User: The target is the CRISPR-associated exonuclease Cas4 from Sulfolobaceae: MVSVTDLKDYTLCKAIPWIRNKLGWREPITNSQKIARGVNLKDVVSDLPEPKYYEVHLRDKDSGLNGIVDVLTEDSVIEVKAFHRRFYEHFRIQLLAYAYLAEKNGFRIRNSILMMNKEKKLNIEIRKEHIEYIGTVVNKLAESLEDDSPPIVNPSPILCKACQYRLVCPVSVLL

The starting design is a 71-residue minibinder: NEEVERKIKKVKKVHYKLYFAAVKYIDRIIEAKGLSDEEAERLFRRMRRVMLRNLRELIEMVREGLLPRGF

Predicted complex (target, then binder):
């Protein structure tokens, strides 16, 4: 079983989802996640036309990728954040992964949207290449998690020194 | 402090798993690069040294309350 968060982290460093899943190094629920649980999704997207589905559980049976989409419309997946983030470009992989999941479940997604404080912060027009890219990456991630050996990575000494997984990373011990 | 001791036990359990993961990673590197016995021994010595340092640092962080609450 592979999460959208694992997929995002895989694009940063292949070792991170391996550490989380095979070593059992999991982060607790953050204050941001606690605040997000209080968000009224219906209020945020009240101006959008029906049908709207909320907190939609989606799964790709072939790869085992799964996720929960905040709002699913006829042609869009929408991620809603409770408060403003100073940097949000890193959400692009999550938005593509949700579109991928929706398409694997029979939806045709034209847009993936990130909303903060009722404002659209990102709007990605979904293309076939996006779906193919996610499919390729998720298969590689799933394969790596079946392996009892850590994946071979090309570490950066500077980035690895600052990595939050540094002290529990089987790769960084060699730097 | 019971919570601190609980977190230290969890850290040690993860560190134990990390040791075997690092051994498997080094074996993979040895095979991929065709390392000599001397080169491989240097990697294992470095791995052991760094892992002991990292364990001490993790335990210190727990005692100072720097790790996430749910750990």
């Amino acid at each position: 079983m592979v999460s959208v968060t694992d997929l995002k982290d895989y694009t940063l460093c292949k070792a991170i989802p391996w550490i989380r899943n095979k070593l059992g190094w999991r982060e607790p629920i953050t204050n941001s996640q606690k605040i997000a649980r209080g968000v009224n999704l219906k209020d945020v997207v009240s101006d959008l036309p029906e049908p709207k589905y909320y907190e939609v559980h989606l799964r790709d049976k072939d790869s085992g990728l799964n996720g929960i989409v905040d709002v699913l419309t006829e042609d869009s997946v929408i991620e809603v954040k409770a408060f403003h983030r100073r940097f949000y470009e890193h959400f692009r992989i999550q938005l593509l992964a949700y579109a991928y999941l929706a398409e694997k479940n029979g939806f045709r997604i034209r847009n993936s949207i990130l909303m903060m404080n009722k404002e659209k912060k990102l709007n990605i027009e979904i293309r076939k290449e996006h779906i193919e890219y996610i499919g390729t990456v998720v298969n590689k991630l799933a394969e790596s998690l079946e392996d009892d050996s850590p994946p071979i990575v090309n570490p950066s000494p500077i980035l690895c020194k600052a990595c939050q997984y540094r002290l529990v990373c089987p790769v960084s011990v060699l730097l | 402090n019971e919570e601190v001791e609980r977190k230290i036990k969890k850290v040690k359990k993860v560190h134990y798993k990390l040791y075997f993961a690092a051994v498997k990673y080094i074996d993979r590197i040895i095979e991929a690069k065709g390392l000599s016995d001397e080169e491989a021994e240097r990697l294992f010595r470095r791995m052991r040294r760094v892992m002991l340092r990292n364990l001490r640092e993790l335990i210190e962080m727990v005692r100072e309350g720097l790790l996430p609450r749910g750990f």

Where does it sit?

Expert: It lies mostly against Cas4 loops. On binder helix 1, Ala21 and Ala22 meet target Pro170, Tyr25 nestles among target Pro150, Pro151, Ile152, Val171 and Leu174, and Arg28 pairs with target Asp147. Helix 2 follows the target's C-terminal stretch from Arg166 to Leu175, and binder Phe71 rests on target Trp25. All structures and binding outcomes here are predictions from a modeled interface, not measurements.

User: Taking the start as the working design, what does A21V/Y25F do?

Expert: This mutant ranks worse. Val21 keeps alanine's contacts with target Trp18 and Pro170 and adds Pro150. Phe25 retains most of tyrosine's packing but loses target Pro151, while binder Ala22 comes away from Pro170. Either the branched valine or the missing hydroxyl could be responsible.

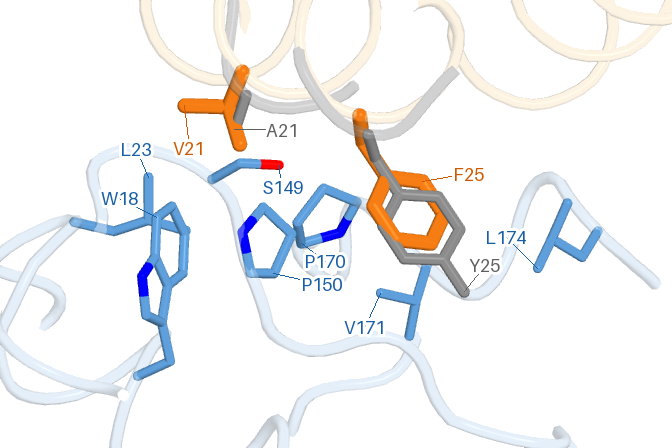
Y25F and A21V near target Trp18, Pro150 and Pro170, with old side chains gray, new ones orange and target residues blue. Dashes in these pictures mark polar contacts in a single prediction; the discussion ignores those that don't recur across predictions.

User: What about L58Y?

Expert: It underperforms in silico. Leu58, on helix 2, touches target Leu167, and tyrosine extends that to Trp25 and Val168. The wider reach brings no benefit, perhaps because a rigid ring fits this hydrophobic patch less comfortably than leucine.

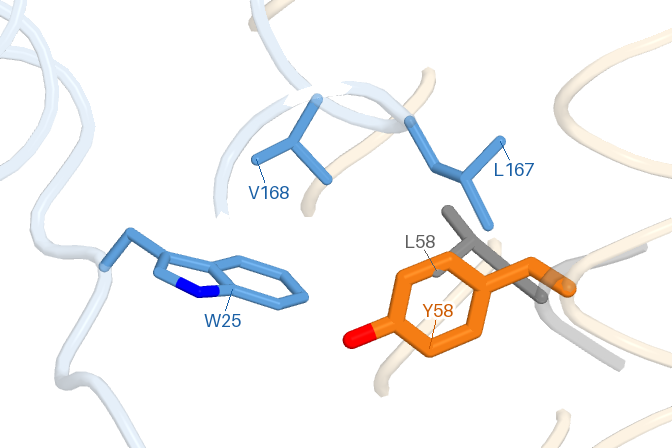
L58Y beside target Trp25, Leu167 and Val168.

User: How does Y25S/M51V fare?

Expert: It is a poorer predicted binder. Of the target residues surrounding Tyr25, serine reaches only Pro150. On helix 2, Val51 settles against target Val173, which methionine only grazed. Removing the ring from its nonpolar surroundings is the likelier cost, though the two mutations are not separated.

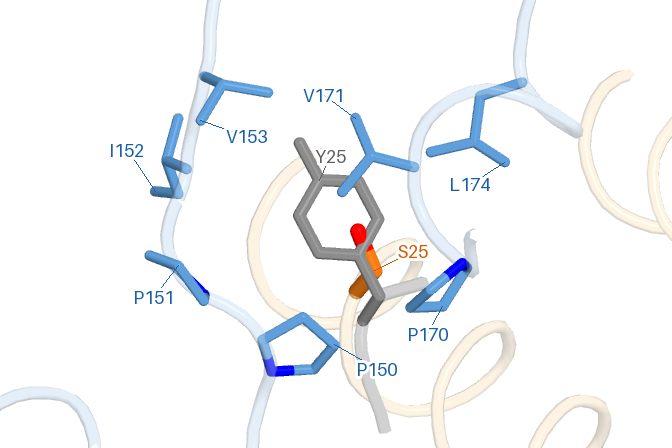
Y25S among target Pro150, Pro151, Ile152, Val171 and Leu174.

User: And A21V/R46V/E57Y?

Expert: That ranks far worse, and the mutant has no reliable placement on Cas4, so its new contacts are unknown. In the working design, Arg46 hydrogen-bonds to the backbone of target Leu174 and Leu175, and Glu57 forms a salt bridge with target Arg166. Valine and tyrosine cannot reproduce those respective bonds, which may unmoor helix 2. Enlarging Ala21 against target Trp18 and Pro170 could also contribute.

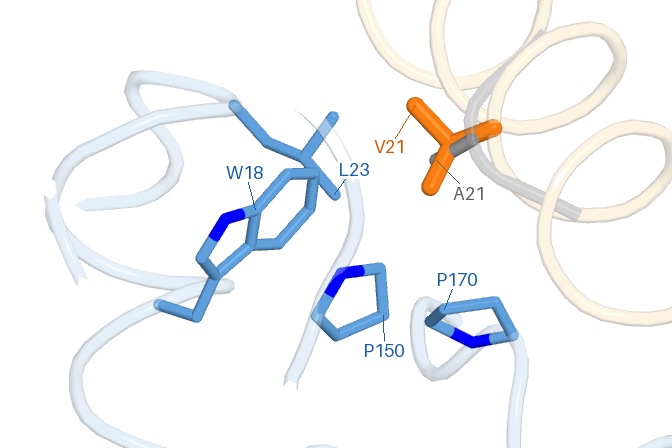
A21V with target Trp18, Leu23, Pro150 and Pro170.

User: What happens with A22I?

Expert: The mutant ranks worse. Isoleucine touches target Pro170 just as alanine does, but its helix 1 neighbors suffer: Leu18 loses target Cys169, Ile26 loses Leu174, and Arg28 loses its hydrogen bond to the Pro150 backbone. Branching so near the backbone may nudge the helix out of position.

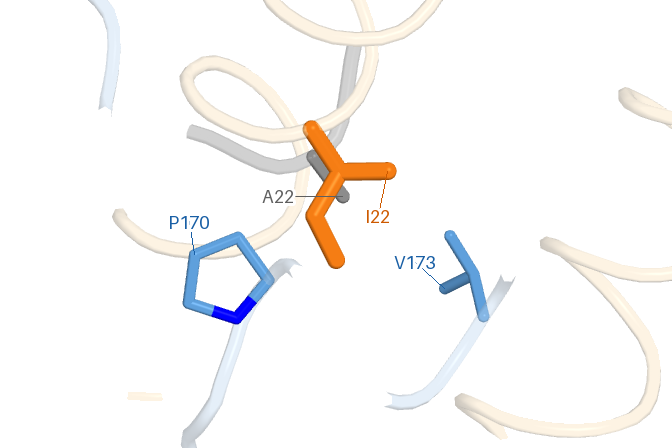
A22I next to target Pro170 and Val173.

User: How does R28K/A32E compare?

Expert: It ranks about the same and is not carried forward. Lys28 preserves the salt bridge to target Asp147, the hydrogen bond to the Pro150 backbone and the packing on Ser149 and Ile152, so either long, positive side chain seems to serve. Farther along helix 1, Glu32 merely brushes target Ile152, where alanine had no lasting contact.

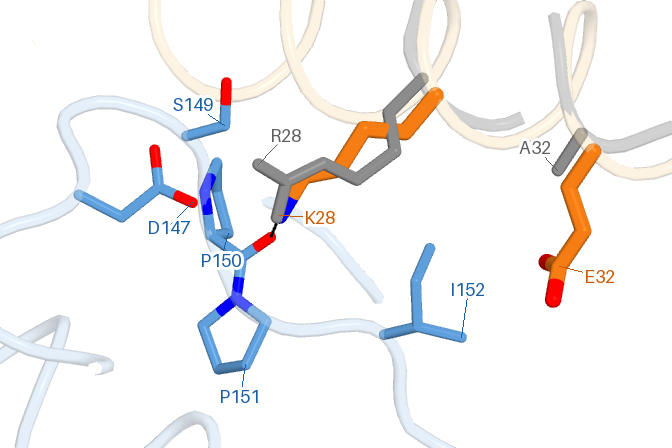
R28K and A32E with target Asp147, Ser149, Pro150 and Ile152.

User: What does V14I do?

Expert: The ranking is essentially unchanged, so Val14 stays. Both side chains lean from helix 1 onto target Trp25, and the extra carbon finds no new partner.

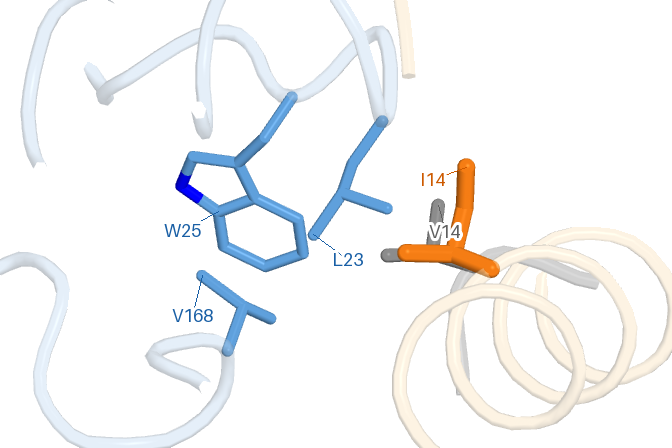
V14I near target Leu23, Trp25 and Val168.

User: And Y25G/P68E?

Expert: This pair underperforms in silico. Glycine gives up the Tyr25 packing, leaving only a faint touch on target Pro150, and may also loosen helix 1. In the binder's tail, Pro68 skims target Glu27 and Pro28, whereas Glu68 has no consistent partner. Together with the serine mutant, this suggests that position 25 needs its ring, although neither tests it alone.

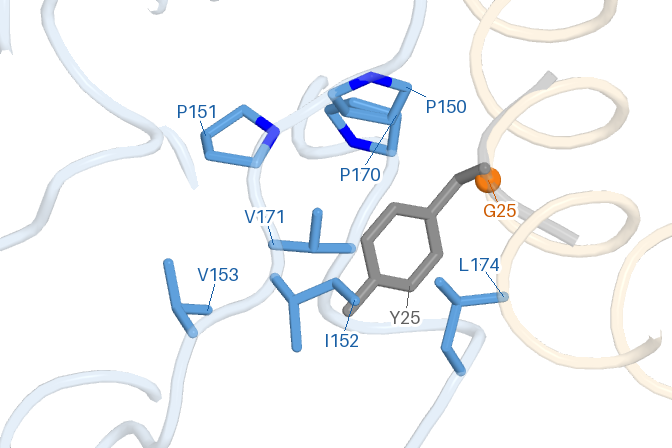
Y25G among target Pro150, Pro151, Ile152 and Val171.

User: What comes of A22M?

Expert: It ranks better and becomes the working design. Met22 keeps the contact with target Pro170 and also reaches Val173. Packing shifts around it: binder Tyr25 gains Pro170, Ile26 moves from target Leu174 to Val173, and binder Met47 and Val50 let go of Val173. Flexible, unbranched methionine plausibly threads into space that isoleucine cannot use.

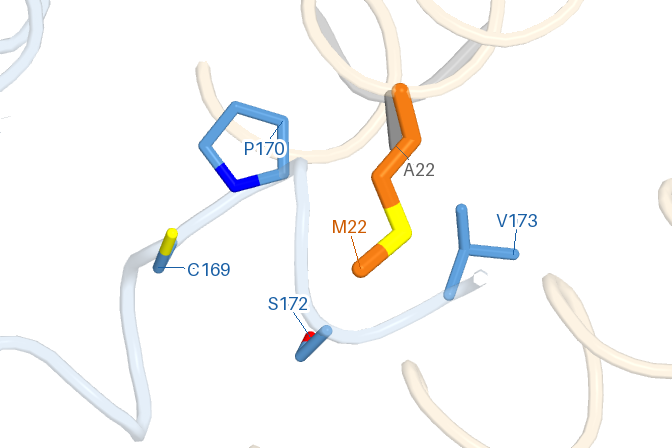
A22M beside target Cys169, Pro170, Ser172 and Val173.

User: On that background, how does L43Y/R46K do?

Expert: It is a poorer predicted binder. On helix 2, Tyr43 rests on target Leu174, which leucine now hardly reaches. Lys46 keeps arginine's contact with target Val173 and adds a hydrogen bond to the Leu175 backbone. Binder Met22 loses Val173, hinting that the target's tail is repositioned, but the contacts do not clearly explain the decline.

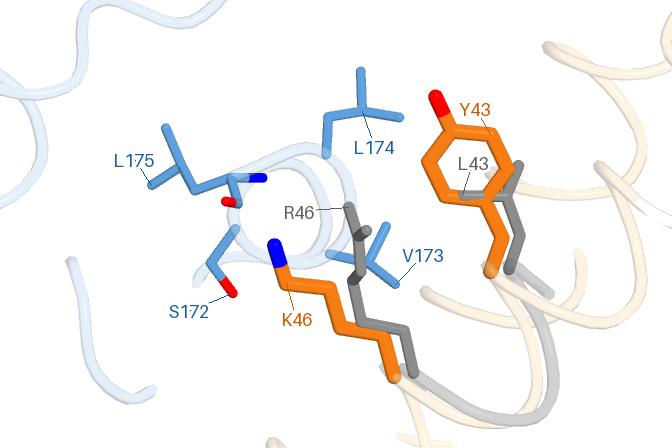
R46K and L43Y along target Ser172, Val173, Leu174 and Leu175.

User: What about L43N/E57A/F71L?

Expert: It ranks far worse, with no trustworthy bound arrangement to inspect. Alanine cannot replace the Glu57 salt bridge to target Arg166 and offers less surface to Leu167. Leu71 removes the ring that lay on target Trp25, and Asn43 puts a polar group near target Val173 and Leu174. Both mutants that fail to settle replace Glu57, which is suggestive, but each carries other mutations.

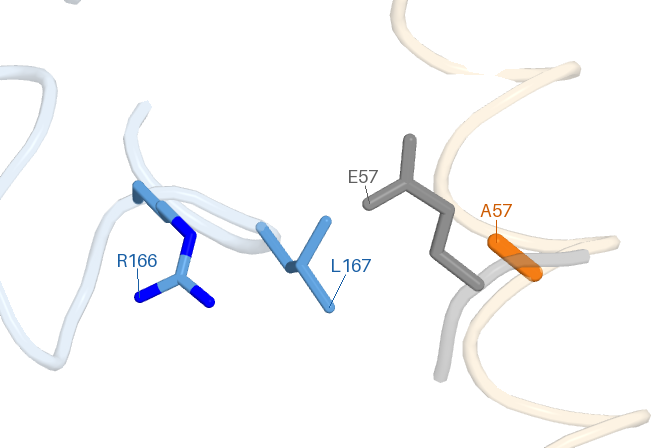
E57A with target Arg166 and Leu167.

User: How does I26K turn out?

Expert: It underperforms in silico by a wide margin. Ile26 lies against target Val173, while lysine finds no stable partner. Binder Met22 also loses both Pro170 and Val173, and Tyr25 loses a hydrogen bond to the target's Val153 backbone. A charge at this spot on helix 1 probably disrupts the hydrophobic cluster, despite new contacts from binder Met47.

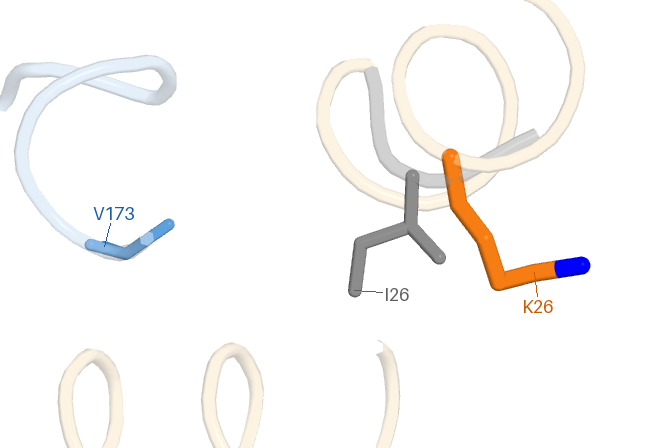
I26K beside target Val173.

User: And K24L?

Expert: This one ranks worse. Like lysine, Leu24 touches target Asp148 and Ser149, and its backbone adds a hydrogen bond to Ser149, while binder Met22 loses target Val173. This edge of helix 1 faces a polar, acidic loop, which likely suits a positive side chain more than a greasy one.

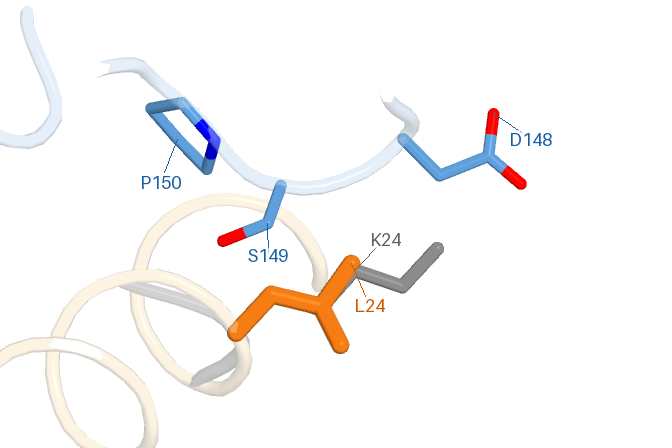
K24L with target Asp148, Ser149 and Pro150.

User: What is the result for L58F?

Expert: It is a far poorer predicted binder. Phenylalanine spreads from target Leu167 onto Trp25 and Val168, as tyrosine did. Meanwhile binder Asn54 loses its hydrogen bond to the Leu167 backbone, and Met22 loses target Val173. Since both rings fare poorly, aromatic bulk is a more likely problem than tyrosine's hydroxyl.

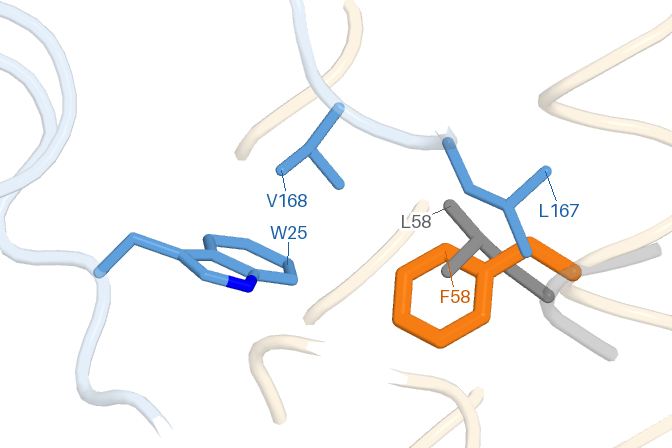
L58F against target Trp25, Leu167 and Val168.

User: What does M22A/R69P give?

Expert: The mutant ranks worse. Ala22 holds target Pro170 but not Val173, and binder Tyr25 and Ile26 lose Pro170 and Val173, respectively. In the tail, Pro69 drops arginine's glancing contact with target Glu27. The result fits the earlier advantage of methionine over alanine, though proline may share the blame.

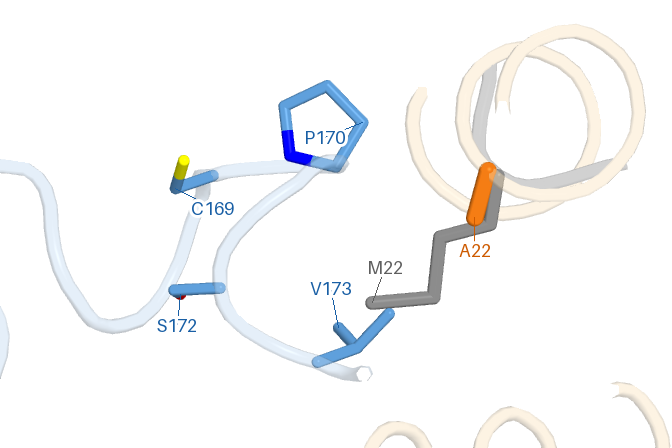
M22A near target Cys169, Pro170 and Val173.

User: How about D27R/R28K/V62A?

Expert: It outperforms the working design in silico, and all three mutations are carried forward. Lys28 keeps the salt bridge to target Asp147 and the hydrogen bonds to the Ser149 and Pro150 backbone, adding one to the Ser149 side chain. Binder Lys24 gains a salt bridge with target Asp148, but that also appears in poorer mutants. Positions 27 and 62 have no steady contact before or after. As R28K was neutral alongside A32E, the source of the gain is uncertain; more positive charge near the acidic loop is one possibility.

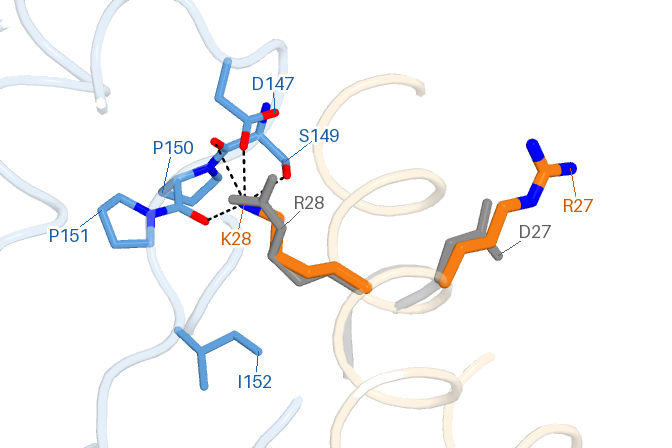
R28K and D27R with target Asp147, Ser149, Pro150 and Ile152.

User: What does E57L do from there?

Expert: It ranks worse. Glu57 lies against target Leu167 in the working design, whereas Leu57 has no lasting contact and the binder adopts a different pose. Glutamate's charge may help orient helix 2 near target Arg166, even though that salt bridge is not present in every model.

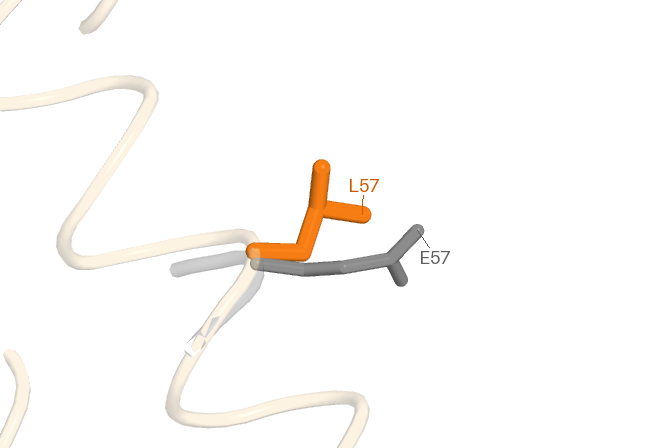
E57L, with the old binder laid onto the new pose and no target residue close enough to draw.

User: And R46K/R69Y?

Expert: This is a better predicted binder and becomes the working design. Arg69 only skims target Pro28 and Ile29, but Tyr69 packs against Gln164 and Tyr165. Lys46 keeps target Val173 while giving up arginine's packing and hydrogen bond at Leu175. Elsewhere, binder Ala21 regains target Pro170 and Met47 gains Val171, while Met22 loses Val173, so that contact appears dispensable. An aromatic foothold for the tail is a plausible explanation, but neither mutation is tested alone.

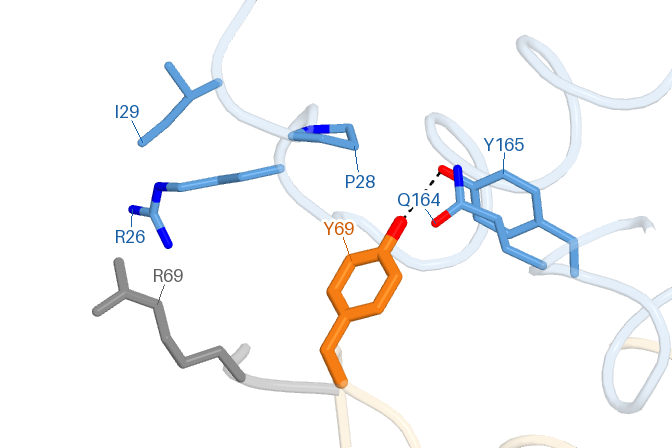
R69Y with target Pro28, Ile29, Gln164 and Tyr165.

User: Which design is best overall?

Expert: The one carrying A22M/D27R/R28K/R46K/V62A/R69Y ranks far better than the start and has a confidently predicted interface: NEEVERKIKKVKKVHYKLYFAMVKYIRKIIEAKGLSDEEAERLFRKMRRVMLRNLRELIEMAREGLLPYGF

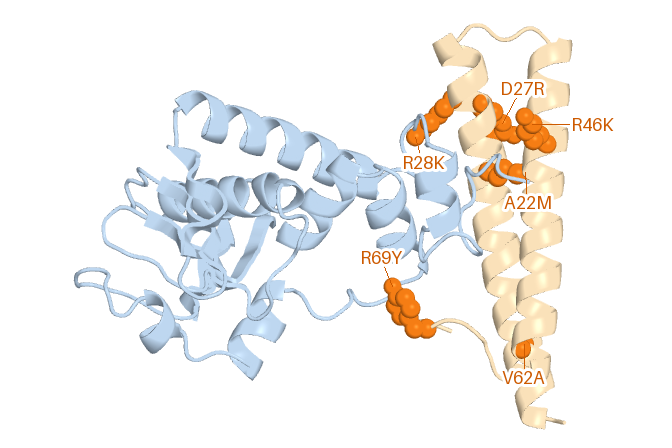
The whole final complex, with Cas4 pale blue, the binder pale orange and side chains that differ from the start as orange spheres.

User: What does this target want from a binder?

Expert: The predictions favor a hydrophobic face on helix 1: small Ala21 against target Trp18 and Pro170, flexible Met22 on Pro170, nonpolar Ile26 alongside, and Tyr25 among target Pro150, Pro151, Ile152 and Val171. Next to that face, they favor positive side chains at binder positions 24 and 28, opposite target Asp148 and Asp147.

On helix 2, the preferred design keeps Asn54, Glu57 and Leu58 at target Arg166 and Leu167, with Met47 and Val50 covering target Val173. Its tail places Tyr69 on target Gln164 and Tyr165 and Phe71 on Trp25 and Val168, though the evidence for those two rings comes from combined mutations.

The predictions argue against a charge at binder position 26, an aromatic ring at 58, isoleucine at 22, leucine at 24, a tiny residue at 25 and replacing Glu57. Extra contacts alone do not make a better predicted binder: shape and charge need to suit the patch each side chain faces.